# Changing a nanobody's interface with the toxin RelE

The target was the bacterial addiction module toxin RelE: MRVFLNKSFRRFARKEKISHAKLLEVVGDASRGIIDADLGGGVLKQRIARPGEGKSGGYRAIIFFRRHERTFFIYGYAKKDLDNITEEEQSDFRKLAGHVLGLSDETLVKLLEKKDLFEITKSKNGEQDDKQKKSPK

The starting nanobody, numbered sequentially like the target, was: EVQLVESGGGLVQTGDSLRLSCAASGSTDNIFYEAWFRQAPGKQRELVARVLLGLGTEYADFAKVRFTISRDTAKQTVYLQMSSLRPEDTAVYYCAVRLIGGAYWGQGTQVTVSS

Co-folded model of the target and the binder:
């Protein structure tokens, strides 16, 4: 399973101090069929618990998910800022997911090099850094 | 709040090129697409092209060969480069941005292509 953040989500996660371990946990749950909301077309809305809050009080992530292959964290928000995704927004996300989930490995490499996309992996000894920072050039 | 200002429209001849610009101001951190739409008199507004989260582009069939959407992140500006213009491209062209929870539209810029 390869896990990516777009630029917008990475900024959100950094601002809200959401660890890569927490994001990988969300992907692991989705891979085991623990889905908070399936919006269709590979689009999931998943909860991210805040420290000291239950699932209902934390954050939400829109992810593009293909089980056993790849996940893209696309948009994150706190529940207090937005309750629901409209049907029009869901339709737009499905179209985007069809494009993004189908990206070739060559295109993914280019997006990582341009820092339009960021890959996260489980690091040894708790290091969970952005993988493209360590890629040979 | 996002504000959009279109520019670059005008009267041109068949075969000419034209570049439309859309300058965005305000909070743009949560945009999941930027787009150009057009509306000819008596017709429905139709998508021309859009940029999806900076990760991909989508074009209407009539635009995919002759038009190019692009953005300048530093200027918070989205462009539509139109080439080989035809009289049927005559319309009001609108810039739009889509956020979670809503959309914002510019006031439009007129493009008129003469024979």
């Amino acid at each position: 399973m390869r896990v990516f953040l777009n630029k917008s989500f990475r900024r959100f996660a950094r601002k809200e101090k959401i660890s890569h371990a927490k994001l990988l946990e969300v992907v692991g749950d989705a891979s085991r069929g623990i889905i908070d909301a399936d919006l269709g077309g590979g689009v999931l809305k998943q909860r991210i618990a805040r420290p000291g809050e239950g699932k209902s009080g934390g954050y939400r992530a829109i992810i593009f998910f293909r089980r056993h292959e790849r996940t893209f964290f696309i948009y994150g928000y706190a529940k207090k800022d937005l309750d629901n995704i409209t049907e029009e927004e869901q339709s737009d996300f499905r179209k985007l997911a069809g494009h993004v989930l189908g990206l070739s490995d060559e295109t993914l490499v280019k997006l990582l090099e341009k820092k339009d996309l960021f890959e996260i992996t489980k690091s040894k000894n708790g290091e969970q850094d952005d993988k493209q920072k360590k890629s040979p050039k | 709040e996002v504000q959009l200002v279109e520019s670059g429209g005008g009267l041109v001849q068949t075969g000419d090129s034209l570049r439309l610009s859309c300058a965005a101001s305000g909070s743009t951190d949560n945009i999941f697409y930027e787009a150009w739409f057009r509306q000819a008199p008596g017709k429905q507004r139709e998508l021309v092209a859009r940029v999806l989260l900076g990760l991909g582009t989508e074009y209407a069939d009539f635009a995919k060969v002759r038009f190019t959407i692009s953005r300048d992140t530093a200027k918070q500006t989205v462009y539509l480069q139109m080439s080989s213009l035809r009289p049927e491209d005559t319309a009001v062209y609108y810039c739009a941005v889509r956020l979670i929870g809503g959309a914002y539209w510019g006031q439009g810029t007129q493009v008129t292509v003469s024979s």

Every structure and binding effect described here was computed, and none was measured.

## 1. Mutant F32R+L53R

With F32R+L53R, predicted binding was far looser than for the starting design, which remained the template. In the binder, Phe32 of CDR1 had rested against target Asp92 and Phe93, and Leu53 of CDR2 against target Ile74. The mutant could not be placed reliably on the target. Putting charges against largely hydrophobic partners was probably costly, though neither change was tested alone.

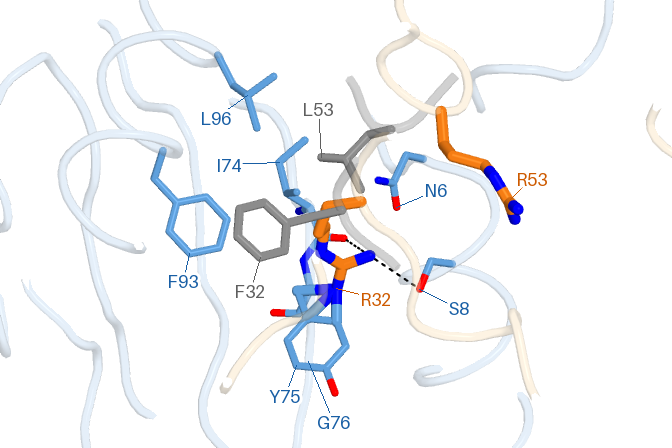
F32R+L53R near target Ile74, Tyr75, Phe93 and Leu96, with old side chains gray, new ones orange and target residues blue. Throughout, dashed lines are the polar contacts of just the one model drawn; some don't hold up in repeat predictions, and the text doesn't count them.

## 2. Mutant N30L+I100V

The N30L+I100V changes were predicted to be neutral for binding and were not kept. Binder Leu30 in CDR1 lay against target Tyr75, as the asparagine had. In CDR3, Ile100 had reached target Tyr75, Leu82, Ile85 and Phe93, whereas the shorter valine held only Tyr75. Binder Asp29 also lost its salt bridge to target Arg11. The contacts did not explain why these losses were tolerated.

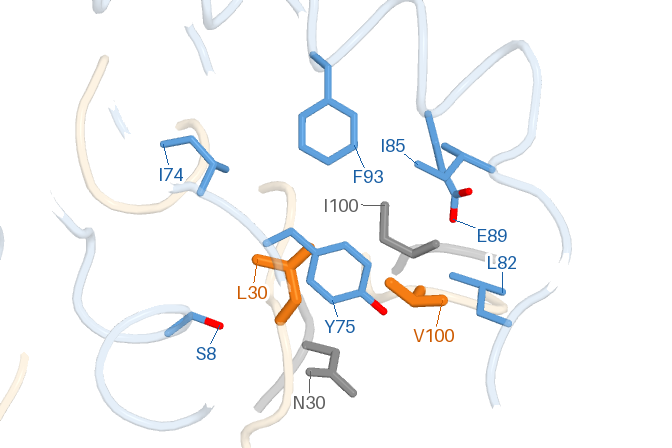
N30L+I100V with target Tyr75, Leu82, Ile85 and Phe93.

## 3. Mutant L52I

The L52I mutant was predicted to bind about as tightly as the template, so leucine stayed. Either side chain at this CDR2 position sat against Leu96 in a target helix. The two are equal in size and similarly hydrophobic, and in this background the different branching seemed to matter little.

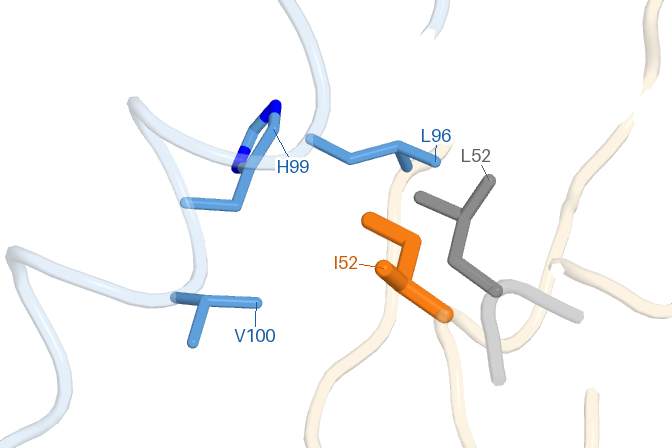
L52I beside target Leu96, His99 and Val100.

## 4. Mutant G56L

With G56L, modelled binding was far tighter, and this mutant became the template. Gly56 in CDR2 had only grazed target His99, while leucine settled against target Lys95, Leu96 and His99. It probably covered helix surface that glycine, having no side chain, left open.

Salt bridges also appeared from binder Glu58 to target Lys95 and from binder Arg98 to target Glu89, while binder Leu53 left target Ile74.

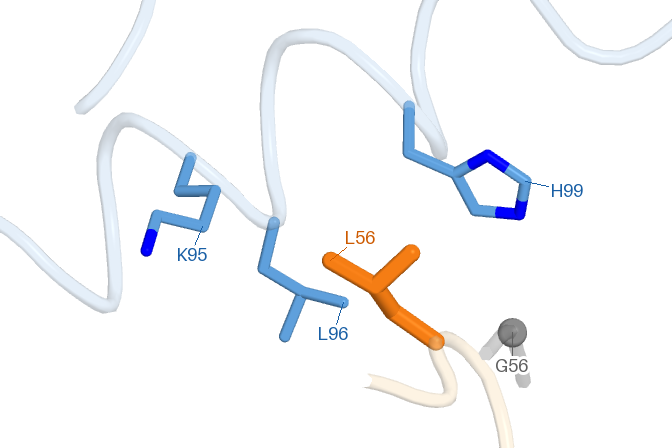
G56L beside target Lys95, Leu96 and His99.

## 5. Mutant R98T

The R98T change was predicted to hurt binding badly and was dropped. Arg98 in CDR3 had formed a salt bridge with target Glu89, but threonine made no lasting contact, and binder Leu55 came away from target Val100. A short, neutral side chain apparently lacked both the reach and the charge for this acidic stretch of helix.

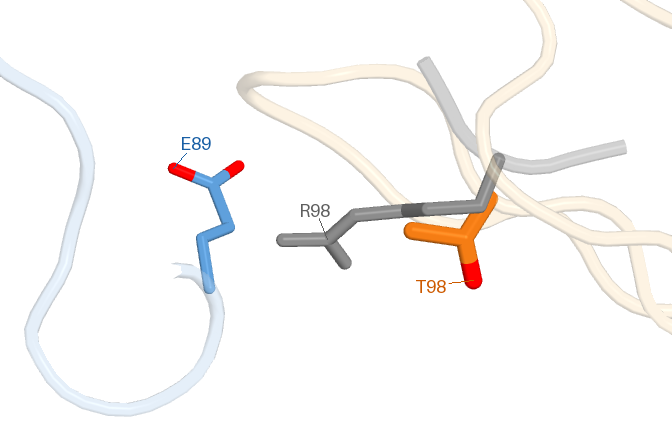
R98T with target Glu89.

## 6. Mutant L56W

The L56W mutant was predicted to bind less tightly than the template, so Leu56 stayed in CDR2. Tryptophan met the same target residues as leucine, namely Lys95, Leu96 and His99. Its large, rigid ring system gained no new partner and may have fitted the helix less comfortably.

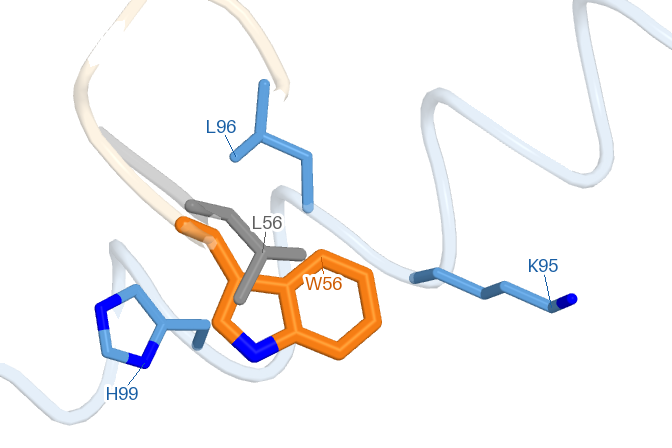
L56W with target Lys95, Leu96 and His99.

## 7. Mutant I100L

With I100L, computed binding was tighter than the template's, and the change was carried forward alongside G56L. Before and after, this CDR3 residue nestled against target Tyr75, Leu82, Glu89 and Phe93, so its partners alone did not explain the gain. Leucine branches farther from the backbone, which may have suited the shape of this mostly hydrophobic patch.

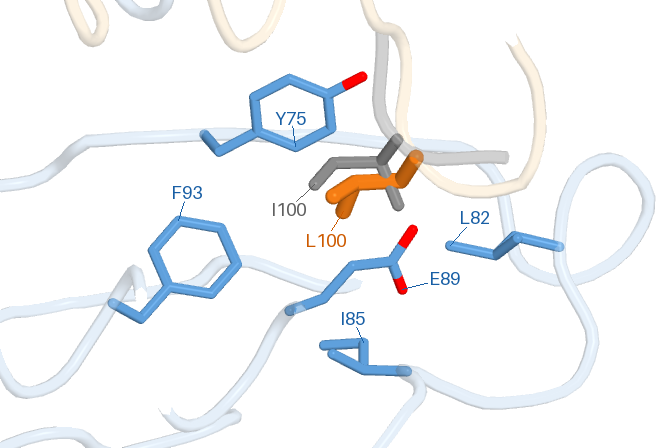
I100L among target Tyr75, Leu82, Ile85, Glu89 and Phe93.

## 8. Mutant L52I

The L52I change, now made on top of G56L+I100L, was predicted to hurt binding severely and was discarded. Binder residue 52 still met target Leu96, but its neighbours shifted. Binder Leu55 lost its backbone hydrogen bond to target His99 and its contact with Val100, and binder Leu56 left target Lys95. New contacts from binder Leu53, Leu55 and Arg98 to target Ile74, Leu117 and Glu88, respectively, did not compensate.

The same change had looked neutral in mutant 3. Perhaps CDR2, once it carried Leu56, had less room for a side chain branched close to the backbone.

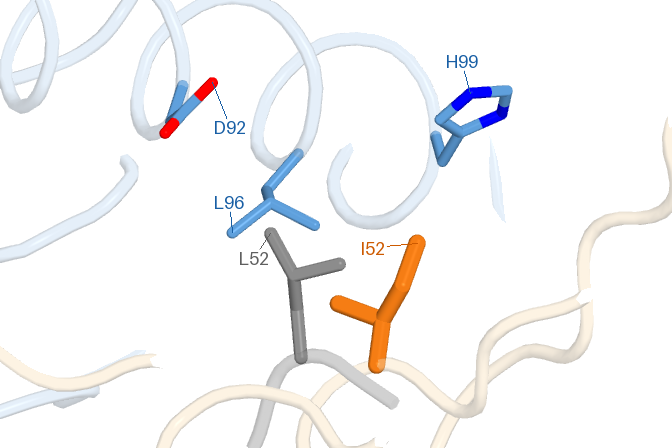
L52I with target Asp92, Leu96 and His99.

## 9. Mutant I31Y+Y33L

The I31Y+Y33L mutant was predicted to bind far less tightly than the template and was set aside. In CDR1, Ile31 had only brushed target Tyr75, and Tyr33 target Asp92. Neither replacement found a stable partner.

Binder Arg98 switched its salt bridge from target Glu89 to Glu88, binder Glu58 stopped leaning on target Lys95, and binder Leu53 picked up target Ile74. The original residues may have helped position the loops, but their separate roles were unresolved.

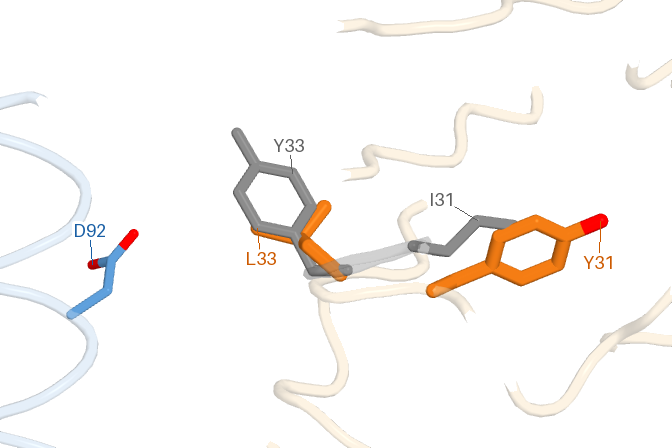
I31Y+Y33L with target Asp92.

## 10. Mutant L53P

With L53P, predicted binding was far looser, and the template stood. Leu53 in CDR2 had lain against target Leu96, whereas proline merely skimmed target Asn6 and Lys7. Binder Leu55 lost its backbone hydrogen bond to target His99, and binder Leu56 lost target Lys95.

CDR1 contacts changed too: Ile31 gained a backbone hydrogen bond to target Ser8, and Phe32 traded target Asp92 for Ile74 and Tyr75. Proline restricts the backbone, so it plausibly distorted CDR2 as well as removing a hydrophobic contact.

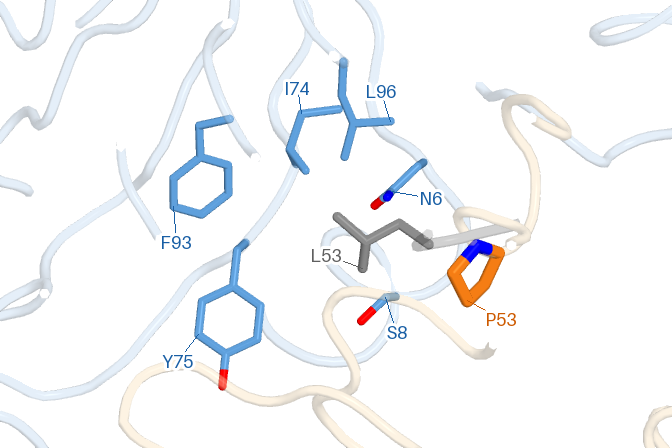
L53P with target Asn6, Ser8, Ile74, Tyr75 and Leu96.

## 11. Mutant G54D+R98K

The G54D+R98K changes were predicted to help binding, and both entered the template. In CDR2, Gly54 had no consistent partner, while aspartate lightly touched target Lys7. In CDR3, Lys98 preserved the salt bridge to target Glu89 and also packed against that residue.

Binder Leu100 added target Tyr77 and Ile85, and binder Leu55 added target Leu117, although binder Leu56 lost target Lys95. Lysine may have let CDR3 sit more snugly, and aspartate may have added a weak charge attraction, but neither could be credited alone.

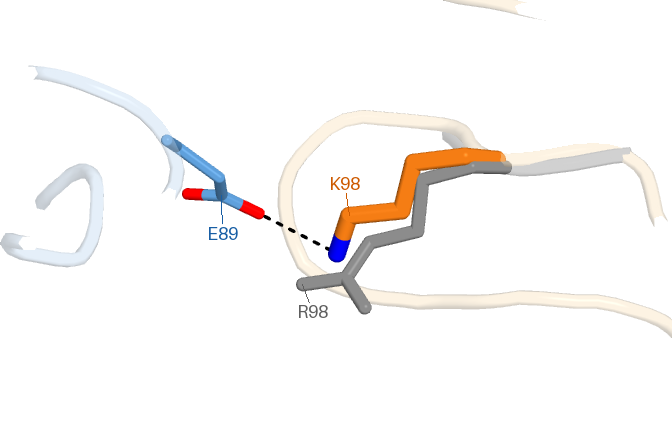
R98K with target Glu89.

## 12. Mutant R50H

The R50H mutant was predicted to bind less tightly than the template and was not kept. Arg50 in CDR2 had formed a salt bridge with target Asp92, despite lying near the like charge of target Lys95. Histidine lost that bridge and only grazed Lys95.

Binder Lys98 also lost its hold on target Glu89, and binder Glu58 its packing against Lys95. These losses apparently outweighed new contacts from binder Phe32 to target Tyr75 and Glu89, and from binder Leu56 to Lys95.

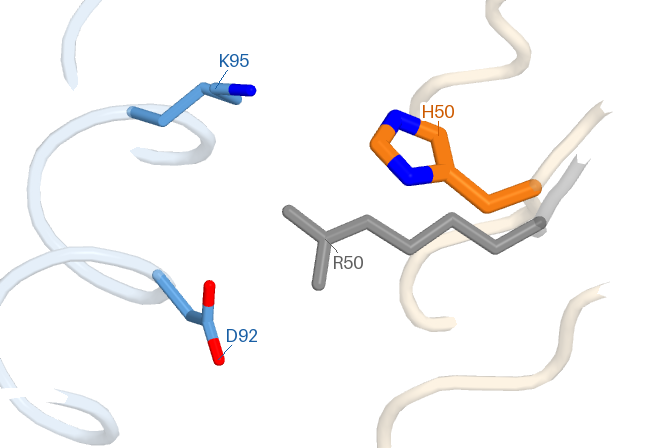
R50H with target Asp92 and Lys95.

## 13. Mutant L99K

With L99K, modelled binding was on par with the template, which was retained. Leucine and lysine alike made only glancing contact with target Tyr75 and Glu89, suggesting that this CDR3 side chain was peripheral. Binder Asp29 lost a salt bridge to target Lys15 and binder Leu100 lost target Ile85, without evident net cost.

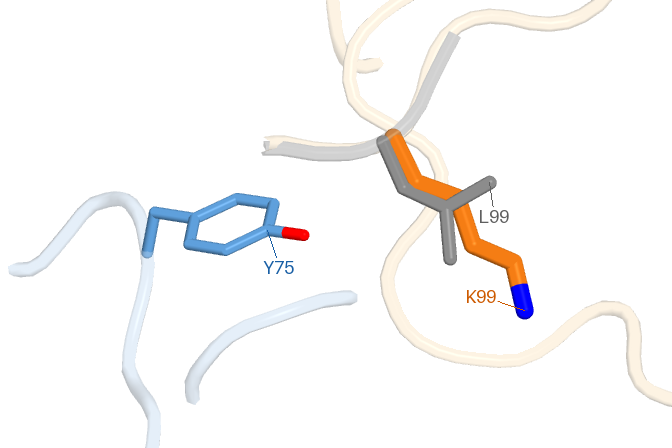
L99K with target Tyr75.

## 14. Mutant R50Q

The R50Q change was predicted to hurt binding greatly, so the binder kept Arg50. Glutamine gave up the salt bridge to target Asp92 and found no steady substitute. Binder Leu55 lost its backbone hydrogen bond to target His99, while binder Leu56 and Glu58 lost packing against target Leu96 and Lys95, respectively.

Binder Phe32 gained target Leu96, and binder Leu53 gained target Phe64 and Ile74. Together with R50H, the result suggested that pairing with Asp92 was worth more than relieving repulsion from Lys95.

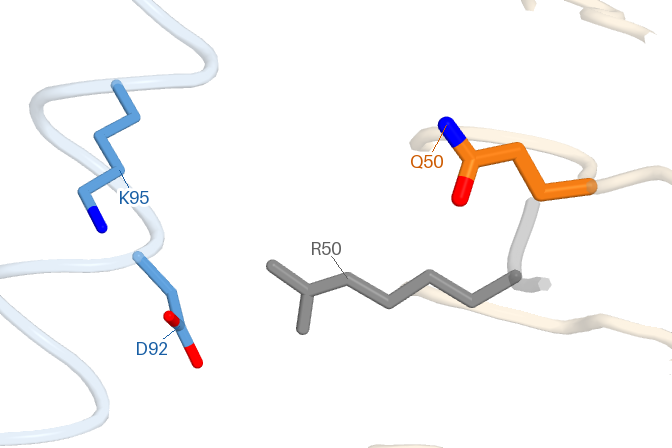
R50Q with target Asp92 and Lys95.

## 15. Mutant D29F

The D29F mutant was predicted to bind about as tightly as the template and was not adopted. Asp29 in CDR1 had formed a salt bridge with target Lys15, which phenylalanine only brushed. Binder Asn30 gained a hydrogen bond to the backbone of target Gly76. Either that offset the loss, or the bridge had contributed little.

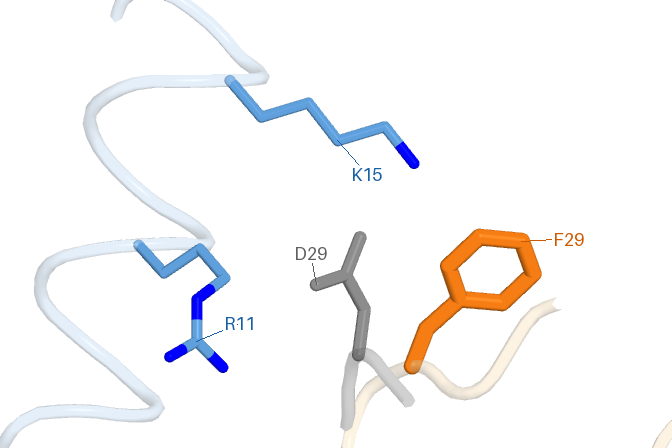
D29F with target Arg11 and Lys15.

## 16. Mutant D29S+L56Y

With D29S+L56Y, computed binding was level with the template, and neither change was kept. Ser29 in CDR1 lost the bridge to target Lys15, while Tyr56 in CDR2 lay against target Leu96 and His99 as leucine had. Binder Leu53, Glu58 and Leu100 lost packing against target Leu96, Lys95 and Tyr77, respectively. Position 56 thus seemed able to accept an aromatic ring, at least in this pairing.

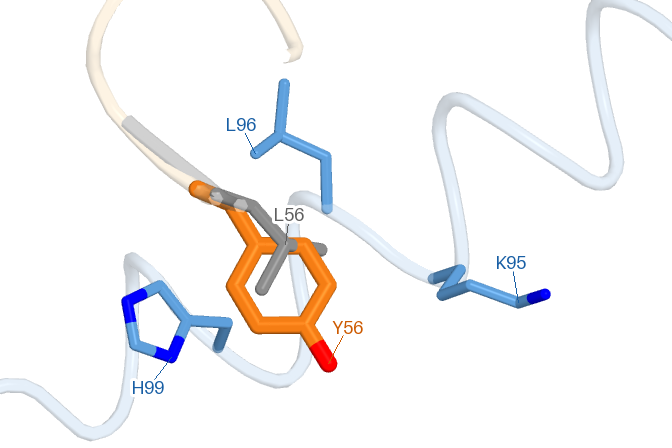
L56Y with target Lys95, Leu96 and His99.

## The final design and what RelE wants from a binder

The best design came from mutant 11, carried G54D+G56L+R98K+I100L, and was predicted to bind far more tightly than the start, with a confidently modelled interface. Its sequence was: EVQLVESGGGLVQTGDSLRLSCAASGSTDNIFYEAWFRQAPGKQRELVARVLLDLLTEYADFAKVRFTISRDTAKQTVYLQMSSLRPEDTAVYYCAVKLLGGAYWGQGTQVTVSS

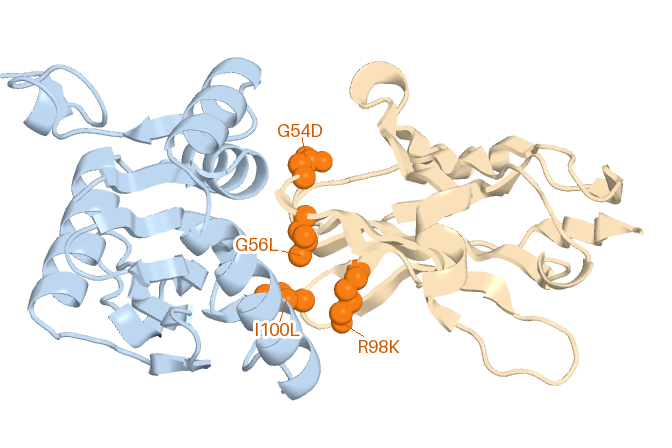
The whole final complex, with the target pale blue, the binder pale orange and side chains that differ from the start as orange spheres.

The predictions favored hydrophobic side chains on two target patches. Binder Leu100 suited the patch of Tyr75, Tyr77, Leu82, Ile85 and Phe93 better than isoleucine, with binder Phe32 alongside on target Asp92 and Phe93. Binder Leu52, Leu53, Leu55 and Leu56 covered the patch around target Leu96, His99 and Val100. At position 56, leucine did far better than glycine and better than tryptophan.

They also favored matching the charges along the target helix: binder Arg50 for Asp92, a long positive side chain at binder position 98 for Glu89, and binder Glu58, never itself changed, for Lys95. Binder positions 29 and 99 were more forgiving.

The predictions argued against removing the positive charge at binder position 50 or 98, putting proline at 53, and making the F32R+L53R or I31Y+Y33L pairs. They also favored keeping leucine at 52, where a swap that had looked harmless became costly once the template had changed.